# Editing a nanobody against a Helcococcus PTS EIIA protein

The nanobody covers a surface of helices and loops on the PTS EIIA type-2 domain-containing protein from Helcococcus. A largely nonpolar helical face, edged with acidic residues, lies beside loops that present tyrosine, leucine and histidine. All structures and binding effects here come from computation and await testing at the bench.

Target sequence: MIKEIINENLVEVNINVKNREEAIRKGGELLEKNGFIEKSYVEAMIENLKENGAYIVLAPGIAFPHARPEYGAKKIGFSIITLENAIEFGNKTNDPVKLVVCISAVDHDTHLEAFAELVDIMADEEKLNNIMNAKNKNDILKNF

Starting nanobody: EVQLVESGGGLVQAGGSLRLSCVASGIIIEDAGLAWYRQPPGNERDWVATIVEDSTLYADSVKGRFTVSRDNAKNTLYLQMNSLEPEDTATYYCWDLQRDIWGQGTLVTVSS

Co-folded model of the target and the binder:
Amino acid sequence: MIKEIINENLVEVNINVKNREEAIRKGGELLEKNGFIEKSYVEAMIENLKENGAYIVLAPGIAFPHARPEYGAKKIGFSIITLENAIEFGNKTNDPVKLVVCISAVDHDTHLEAFAELVDIMADEEKLNNIMNAKNKNDILKNF
Amino acid sequence: EVQLVESGGGLVQAGGSLRLSCVASGIIIEDAGLAWYRQPPGNERDWVATIVEDSTLYADSVKGRFTVSRDNAKNTLYLQMNSLEPEDTATYYCWDLQRDIWGQGTLVTVSS
């Protein structure tokens, strides 16, 4: 259920990255290693970043990288990484980004359900603070 | 084919209100994740609000003044804008998160 969509293998805390592309590659690698996406999907997220980078920052400090399922999504899920140092994605309102949630979706209904869960968590100030200030993977996972 | 059409923009004085509509075709809006963006003159598009099912999220600059909602029977997304300020002047767009589809935009001008 929710643990099939996100678990300790899909979470990394306080990662150091140089820029937004590296952040997405790190989050994408978690999904790829665990069988949620193919490498082609990681590359598709990077291409989408080049075109829509500012727009994937859908909440203060939070980016939601994704791509169309045909580029290599295999099952519904997401990865969560928090960044040691917040970085710029190009969104004047929501930058800098500290939280990167890469999303894999293979069909409409499951994708919508996963997105709604993420939005509910981001709208809950206590849960969002727990995630933003997480010291370990469990600090993130306990909010799901 | 999926289309999103915004309307309801116009000229309004500061302190006033407007309700924007985004009518969808080719999708069922109840089953969509949607967002409102705005593009101030000479600037890039800025995020305003997101709605997925019953879950909503707002930019700090509009929180408490703007409300996003849906009318599933009319297949329409709404943005209720209250206590408008000149800084809210922008072209407002609705965006389908899943399909990466934008509407054409509707212009809101807030005079001081």
């Amino acid at each position: 259920m929710i643990k099939e969509i996100i678990n300790e293998n899909l979470v990394e805390v306080n990662i150091n990255v140089k820029n937004r592309e590296e952040a997405i590659r790190k989050g994408g690698e978690l999904l790829e290693k665990n069988g949620f996406i193919e490498k082609s999907y990681v590359e598709a997220m990077i291409e989408n970043l080049k075109e829509n980078g500012a727009y994937i920052v859908l909440a203060p400090g939070i980016a939601f990288p994704h791509a169309r399922p045909e580029y290599g999504a295999k099952k519904i899920g997401f990865s969560i990484i928090t960044l040691e140092n917040a970085i710029e994605f190009g969104n004047k309102t929501n930058d800098p980004v500290k939280l990167v949630v890469c999303i894999s979706a293979v069909d409409h209904d499951t994708h919508l359900e996963a997105f709604a869960e993420l939005v509910d968590i981001m709208a809950d100030e206590e849960k969002l603070n727990n995630i933003m200030n997480a010291k370990n993977k469990n600090d993130i996972l306990k909010n799901f | 084919e999926v289309q999103l059409v915004e309307s309801g923009g116009g000229l309004v004085q500061a302190g006033g209100s407007l309700r924007l509509s985004c009518v969808a075709s080719g999708i069922i809006i109840e089953d969509a994740g949607l967002a409102w963006y705005r593009q101030p003159p000479g600037n890039e598009r800025d995020w305003v609000a997101t709605i997925v099912e019953d879950s909503t999220l707002y930019a700090d600059s509009v929180k408490g003044r703007f409300t996003v909602s849906r009318d599933n029977a009319k297949n329409t997304l709404y943005l209720q804008m209250n206590s408008l300020e000149p800084e809210d002047t922008a072209t407002y767009y609705c965006w389908d998160l899943q399909r990466d589809i934008w509407g054409q935009g509707t212009l809101v001008t807030v005079s001081s």

At the start, the binder's CDR2 loop lies along target Leu112, Phe115, Ala116 and Val119. CDR3 reaches target His66 and His111, and aromatic framework residues cover target Tyr55 and Leu58. Each variant is built from and compared with the reference, the best design so far.

## Alanine 32 to glycine

Binder Ala32, in CDR1, only grazes target Leu112. The edit is predicted to impair binding. No reliable bound arrangement emerges, so contacts cannot explain the loss, though glycine may make the loop too flexible.

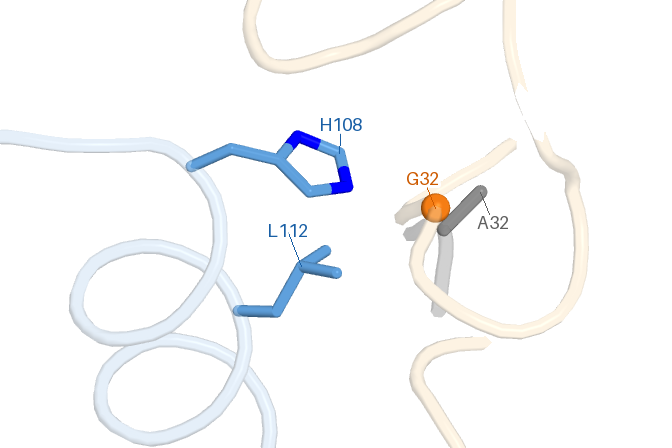
Alanine 32 to glycine, with the old side chain in gray, the new residue in orange, and target His108 and Leu112 in blue. Only one of the repeated predictions is pictured each time, with dashes for its possible hydrogen bonds; the text counts only contacts that most of the models share.

## Valine 52 to tryptophan

Binder Val52, in CDR2, nestles among target Leu112, Phe115, Ala116 and Val119. The variant is predicted to bind more weakly. Its placement is uncertain, but an indole ring is plausibly too large for a space that valine already fills.

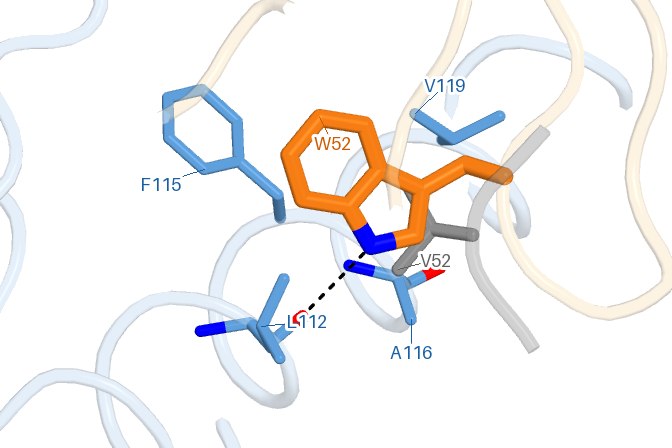
Valine 52 to tryptophan, with target Leu112, Phe115, Ala116 and Val119.

## Valine 52 to leucine

This edit adds a single carbon to binder Val52, against the same helical patch. It is disfavored by the calculation, which yields no dependable complex. Together with tryptophan, leucine suggests that hydrophobicity is not enough and that valine's compact shape matters.

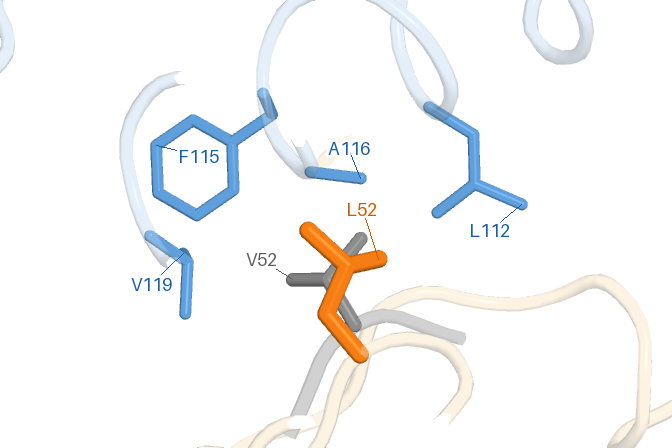
Valine 52 to leucine, with target Leu112, Phe115, Ala116 and Val119.

## Aspartate 100 to tryptophan

Binder Asp100, in CDR3, makes marginal contact with target Asn48 and Asn52. The edit is predicted to be damaging. New contacts cannot be assigned with confidence, but a bulky ring may suit these polar surroundings poorly.

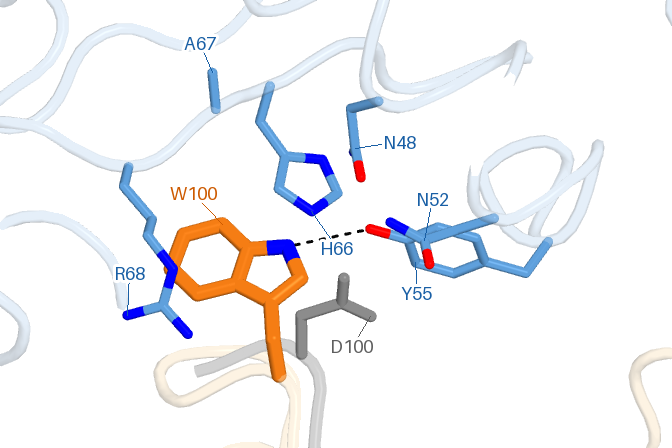
Aspartate 100 to tryptophan, with target Asn48, Asn52, Tyr55 and Arg68.

## Glycine 33 to lysine

Binder Gly33, in CDR1, scarcely reaches target Leu112. The edit is predicted to be tolerated, without gain, and is not kept. Lysine lies against target Leu112 and Phe115, while binder Trp47 and Trp95 lose contact with target Pro60 and Leu58, respectively. These losses, or the cost of placing a charge near nonpolar residues, may cancel the added packing.

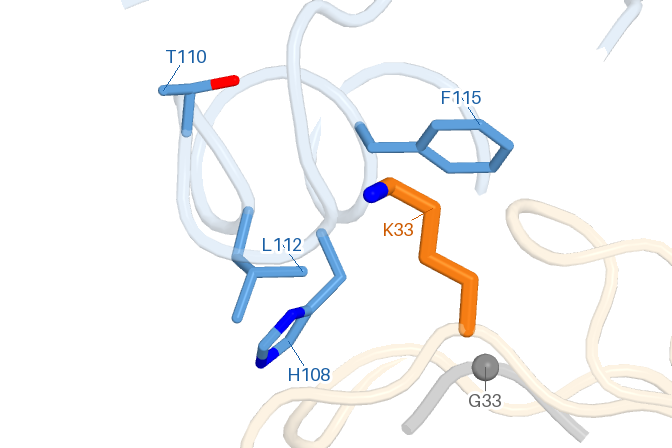
Glycine 33 to lysine, with target His108, Thr110, Leu112 and Phe115.

## Serine 55 to tyrosine

Binder Ser55, in CDR2, touches target Val119 and hydrogen-bonds to target Asp120 and the Ala116 backbone. The variant is predicted to bind worse. Its bound geometry is unresolved, but tyrosine probably cannot put its hydroxyl where serine's fits, close against the helix.

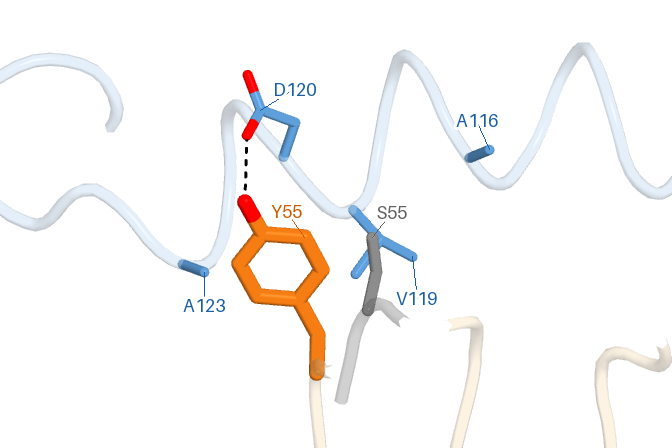
Serine 55 to tyrosine, with target Ala116, Val119, Asp120 and Ala123.

## Leucine 57 to tyrosine

Binder Leu57, in CDR2, rests on target Val119, Met122 and Ala123. The variant is predicted to bind about as well, so leucine stays. Tyrosine retains target Val119 and Ala123, and the nanobody shifts. CDR3 gains contacts while binder Trp47 and Val52 lose some, apparently an even trade.

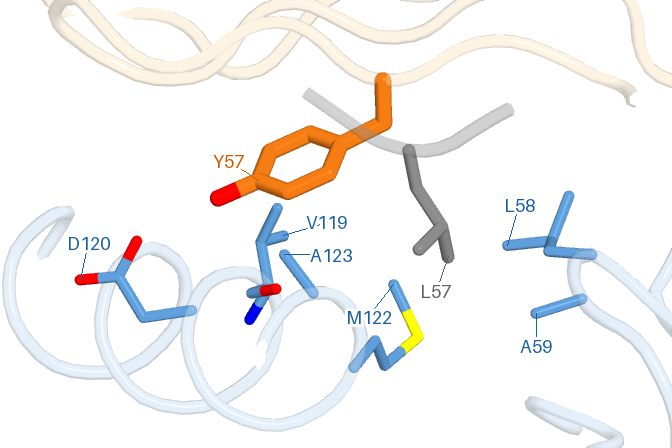
Leucine 57 to tyrosine, with target Val119, Met122 and Ala123.

## Threonine 56 to tyrosine

Binder Thr56, in CDR2, only brushes target Val119 and Ala123. The edit is predicted to leave binding essentially unchanged and is not adopted. Tyrosine makes equally faint contact, suggesting that this side chain points mostly away from the target.

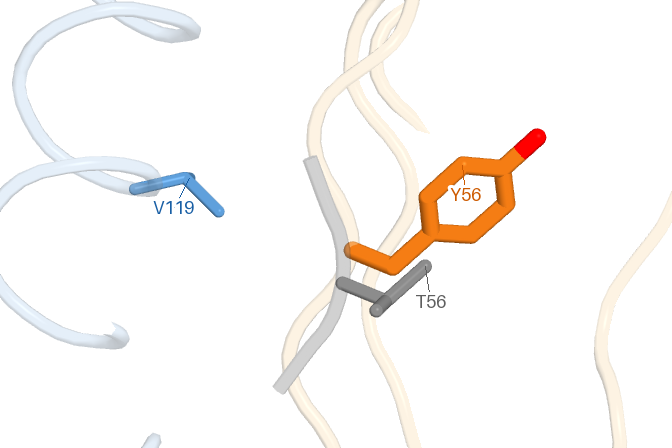
Threonine 56 to tyrosine, with target Val119.

## Aspartate 31 to asparagine

Binder Asp31, in CDR1, lightly touches target Leu112. The edit is predicted to improve binding, and this variant becomes the reference. Asparagine settles against target Asp109, an acidic neighbor that a neutral amide may approach more easily than aspartate can.

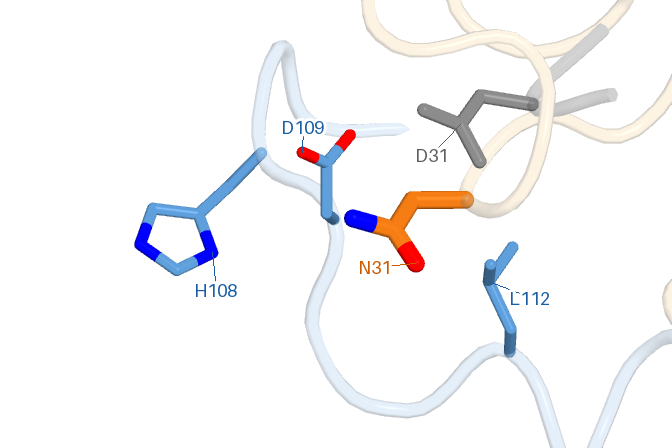
Aspartate 31 to asparagine, with target His108, Asp109 and Leu112.

## Leucine 97 to phenylalanine

In the new reference, binder Leu97 of CDR3 leans on target Phe115. The edit is predicted to be tolerated but brings no advantage, and leucine remains. Phenylalanine touches the same partner, so either hydrophobic side chain seems to serve in this setting.

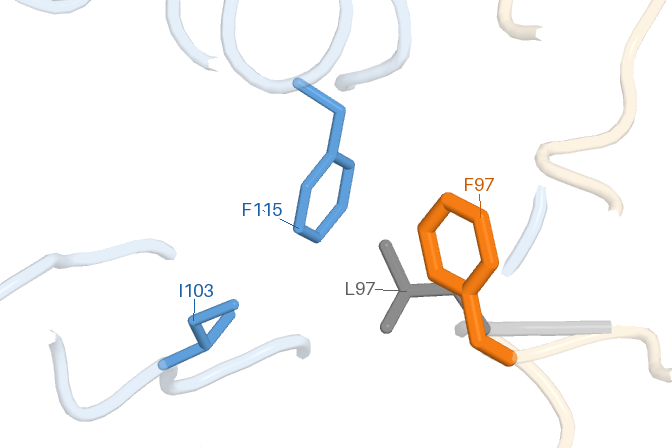
Leucine 97 to phenylalanine, with target Ile103 and Phe115.

## Glycine 33 to isoleucine

Binder Gly33 still has only glancing contact with target Leu112. The variant is predicted to bind much more tightly and becomes the reference, carrying Asn31 and Ile33. Isoleucine covers target Leu112 and Phe115. CDR3 also readjusts: binder Leu97 meets target Ile103, and binder Arg99 loses a salt bridge to target Asp109. Lysine at position 33 reaches the same nonpolar pair without benefit, so the gain likely comes from covering it with an uncharged, branched side chain.

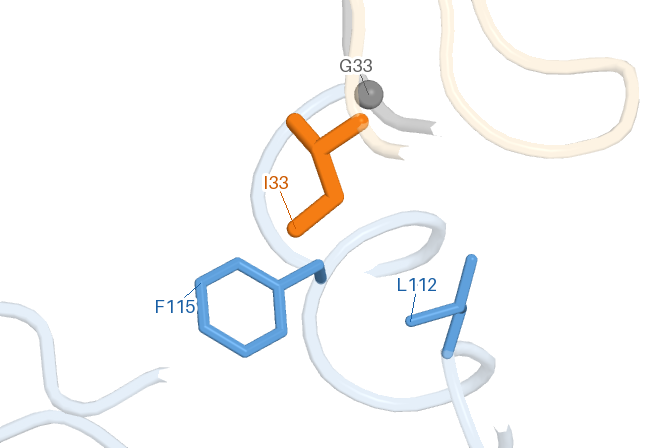
Glycine 33 to isoleucine, with target Leu112 and Phe115.

## Aspartate 100 to asparagine

Binder Asp100 now lies against target Arg68 and hydrogen-bonds to it through its own backbone. The edit is predicted to impair binding severely. Asparagine bonds to target Asn48 instead, and binder Leu97 and Gln98 leave target Ile103 and Ala105. The negative charge may help hold CDR3 beside the positive arginine.

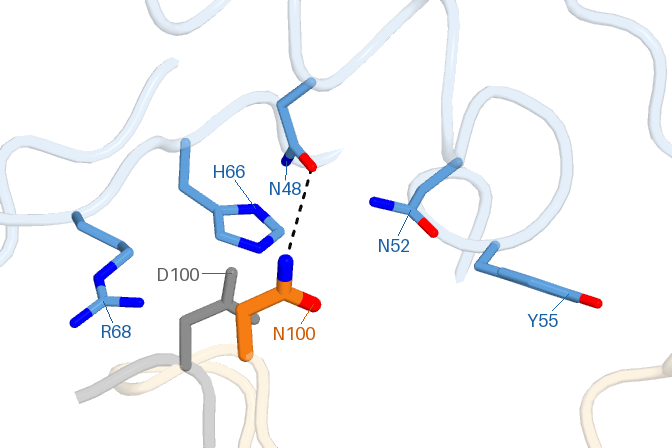
Aspartate 100 to asparagine, with target Asn48, His66 and Arg68.

## Asparagine 31 to glutamate

Binder Asn31 contacts target Thr110 in this reference. The variant is predicted to bind about equally well, and asparagine is retained. Glutamate keeps the same contact. Since restoring an acid has no clear cost, charge alone may not explain the earlier gain here. Side-chain length or the arrival of binder Ile33 could also matter.

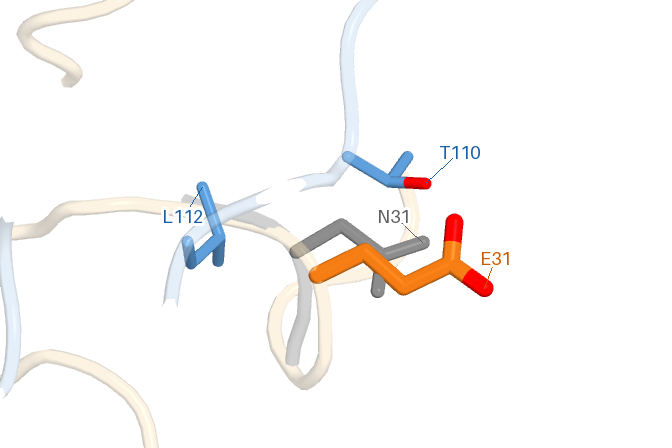
Asparagine 31 to glutamate, with target Thr110 and Leu112.

## Leucine 97 to phenylalanine, with Ile33 present

Binder Leu97 now rests against target Ile103, on a strand. The edit is strongly disfavored by the calculation. Phenylalanine touches target Ile103 and His66, and its backbone hydrogen-bonds to that histidine, but binder Gln98 loses its hold on target Ala105 and the Asp109 backbone. The same edit is neutral with binder Gly33, so Ile33 may leave too little room for the ring unless CDR3 moves.

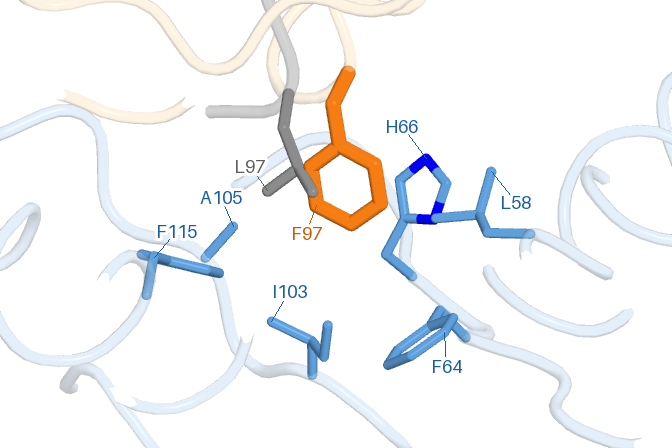
Leucine 97 to phenylalanine, with target His66, Ile103, Ala105 and Phe115.

## Leucine 57 to alanine

Binder Leu57 currently touches target Met122 and Ala123. The edit is predicted to be advantageous and joins the reference. Alanine keeps both partners, and binder Leu97 regains target Phe115, although some contacts elsewhere lapse. A methyl group seems sufficient and may let the nanobody settle differently. The earlier tolerance of tyrosine argues against a simple size limit.

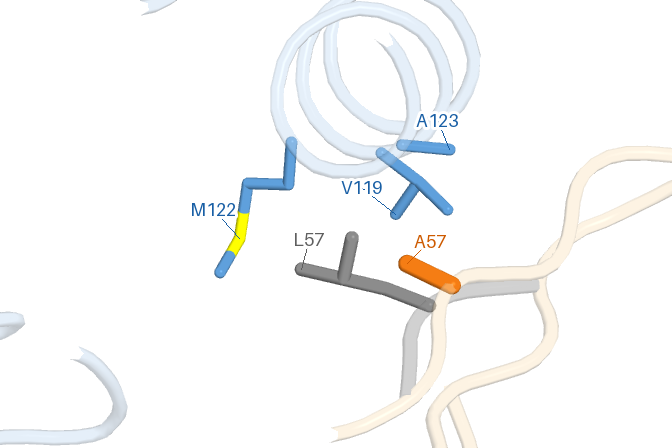
Leucine 57 to alanine, with target Val119, Met122 and Ala123.

## Arginine 99 to asparagine

Binder Arg99, in CDR3, lies along target Asp107 and hydrogen-bonds to its backbone. The edit is predicted to have little effect on binding, so arginine stays. Asparagine keeps the contact but loses the bond. Binder Gln98 newly touches target Val106 and Asp107, perhaps compensating.

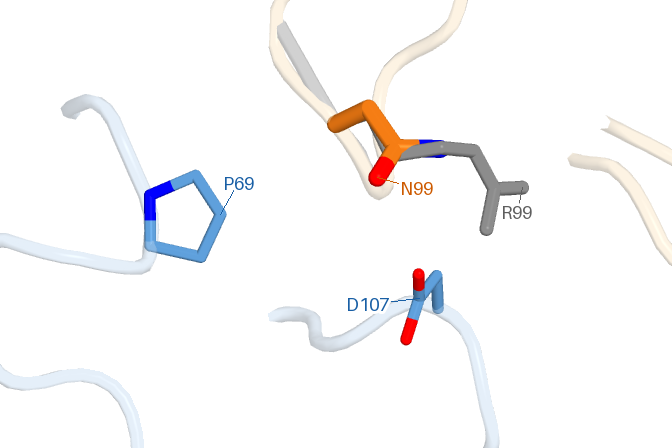
Arginine 99 to asparagine, with target Pro69 and Asp107.

## The combined edits

The best design combines aspartate 31 to asparagine, glycine 33 to isoleucine and leucine 57 to alanine. It is predicted to bind far better than the starting nanobody, and its interface is modelled with confidence.

Final nanobody: EVQLVESGGGLVQAGGSLRLSCVASGIIIENAILAWYRQPPGNERDWVATIVEDSTAYADSVKGRFTVSRDNAKNTLYLQMNSLEPEDTATYYCWDLQRDIWGQGTLVTVSS

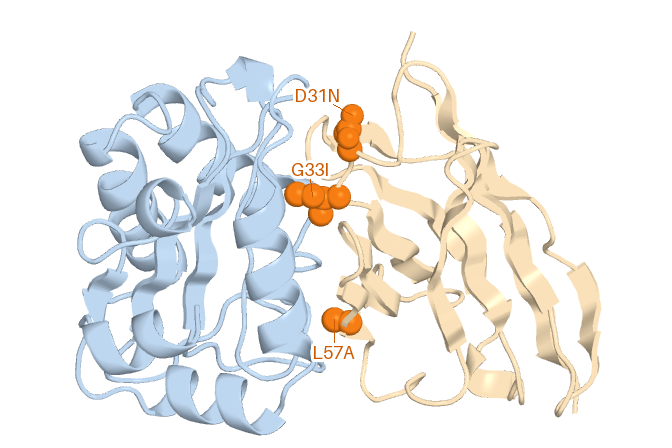
The whole final complex, with the target in pale blue, the binder in pale orange and the side chains that differ from the start as orange spheres.

## What the predictions favor on this target

The predictions favor closely fitted hydrophobic side chains over target Leu112 and Phe115: isoleucine at binder position 33 and valine at 52. Farther along the helix they favor small binder residues, a hydrogen-bonding serine at 55 and alanine at 57. Binder position 31 accepts asparagine or glutamate once Ile33 is present.

In CDR3, the preferred residues are Leu97, against target Ile103 and Phe115, and acidic Asp100, beside target Arg68. Binder Tyr37, Trp47 and Trp102 cover target Tyr55 and Leu58, though no edit tests their importance. Binder positions 56 and 99 each tolerate the substitution tried.

The calculations argue against larger side chains at binder positions 52 and 55, glycine at 32, tryptophan or asparagine at 100, and phenylalanine at 97 when isoleucine occupies position 33.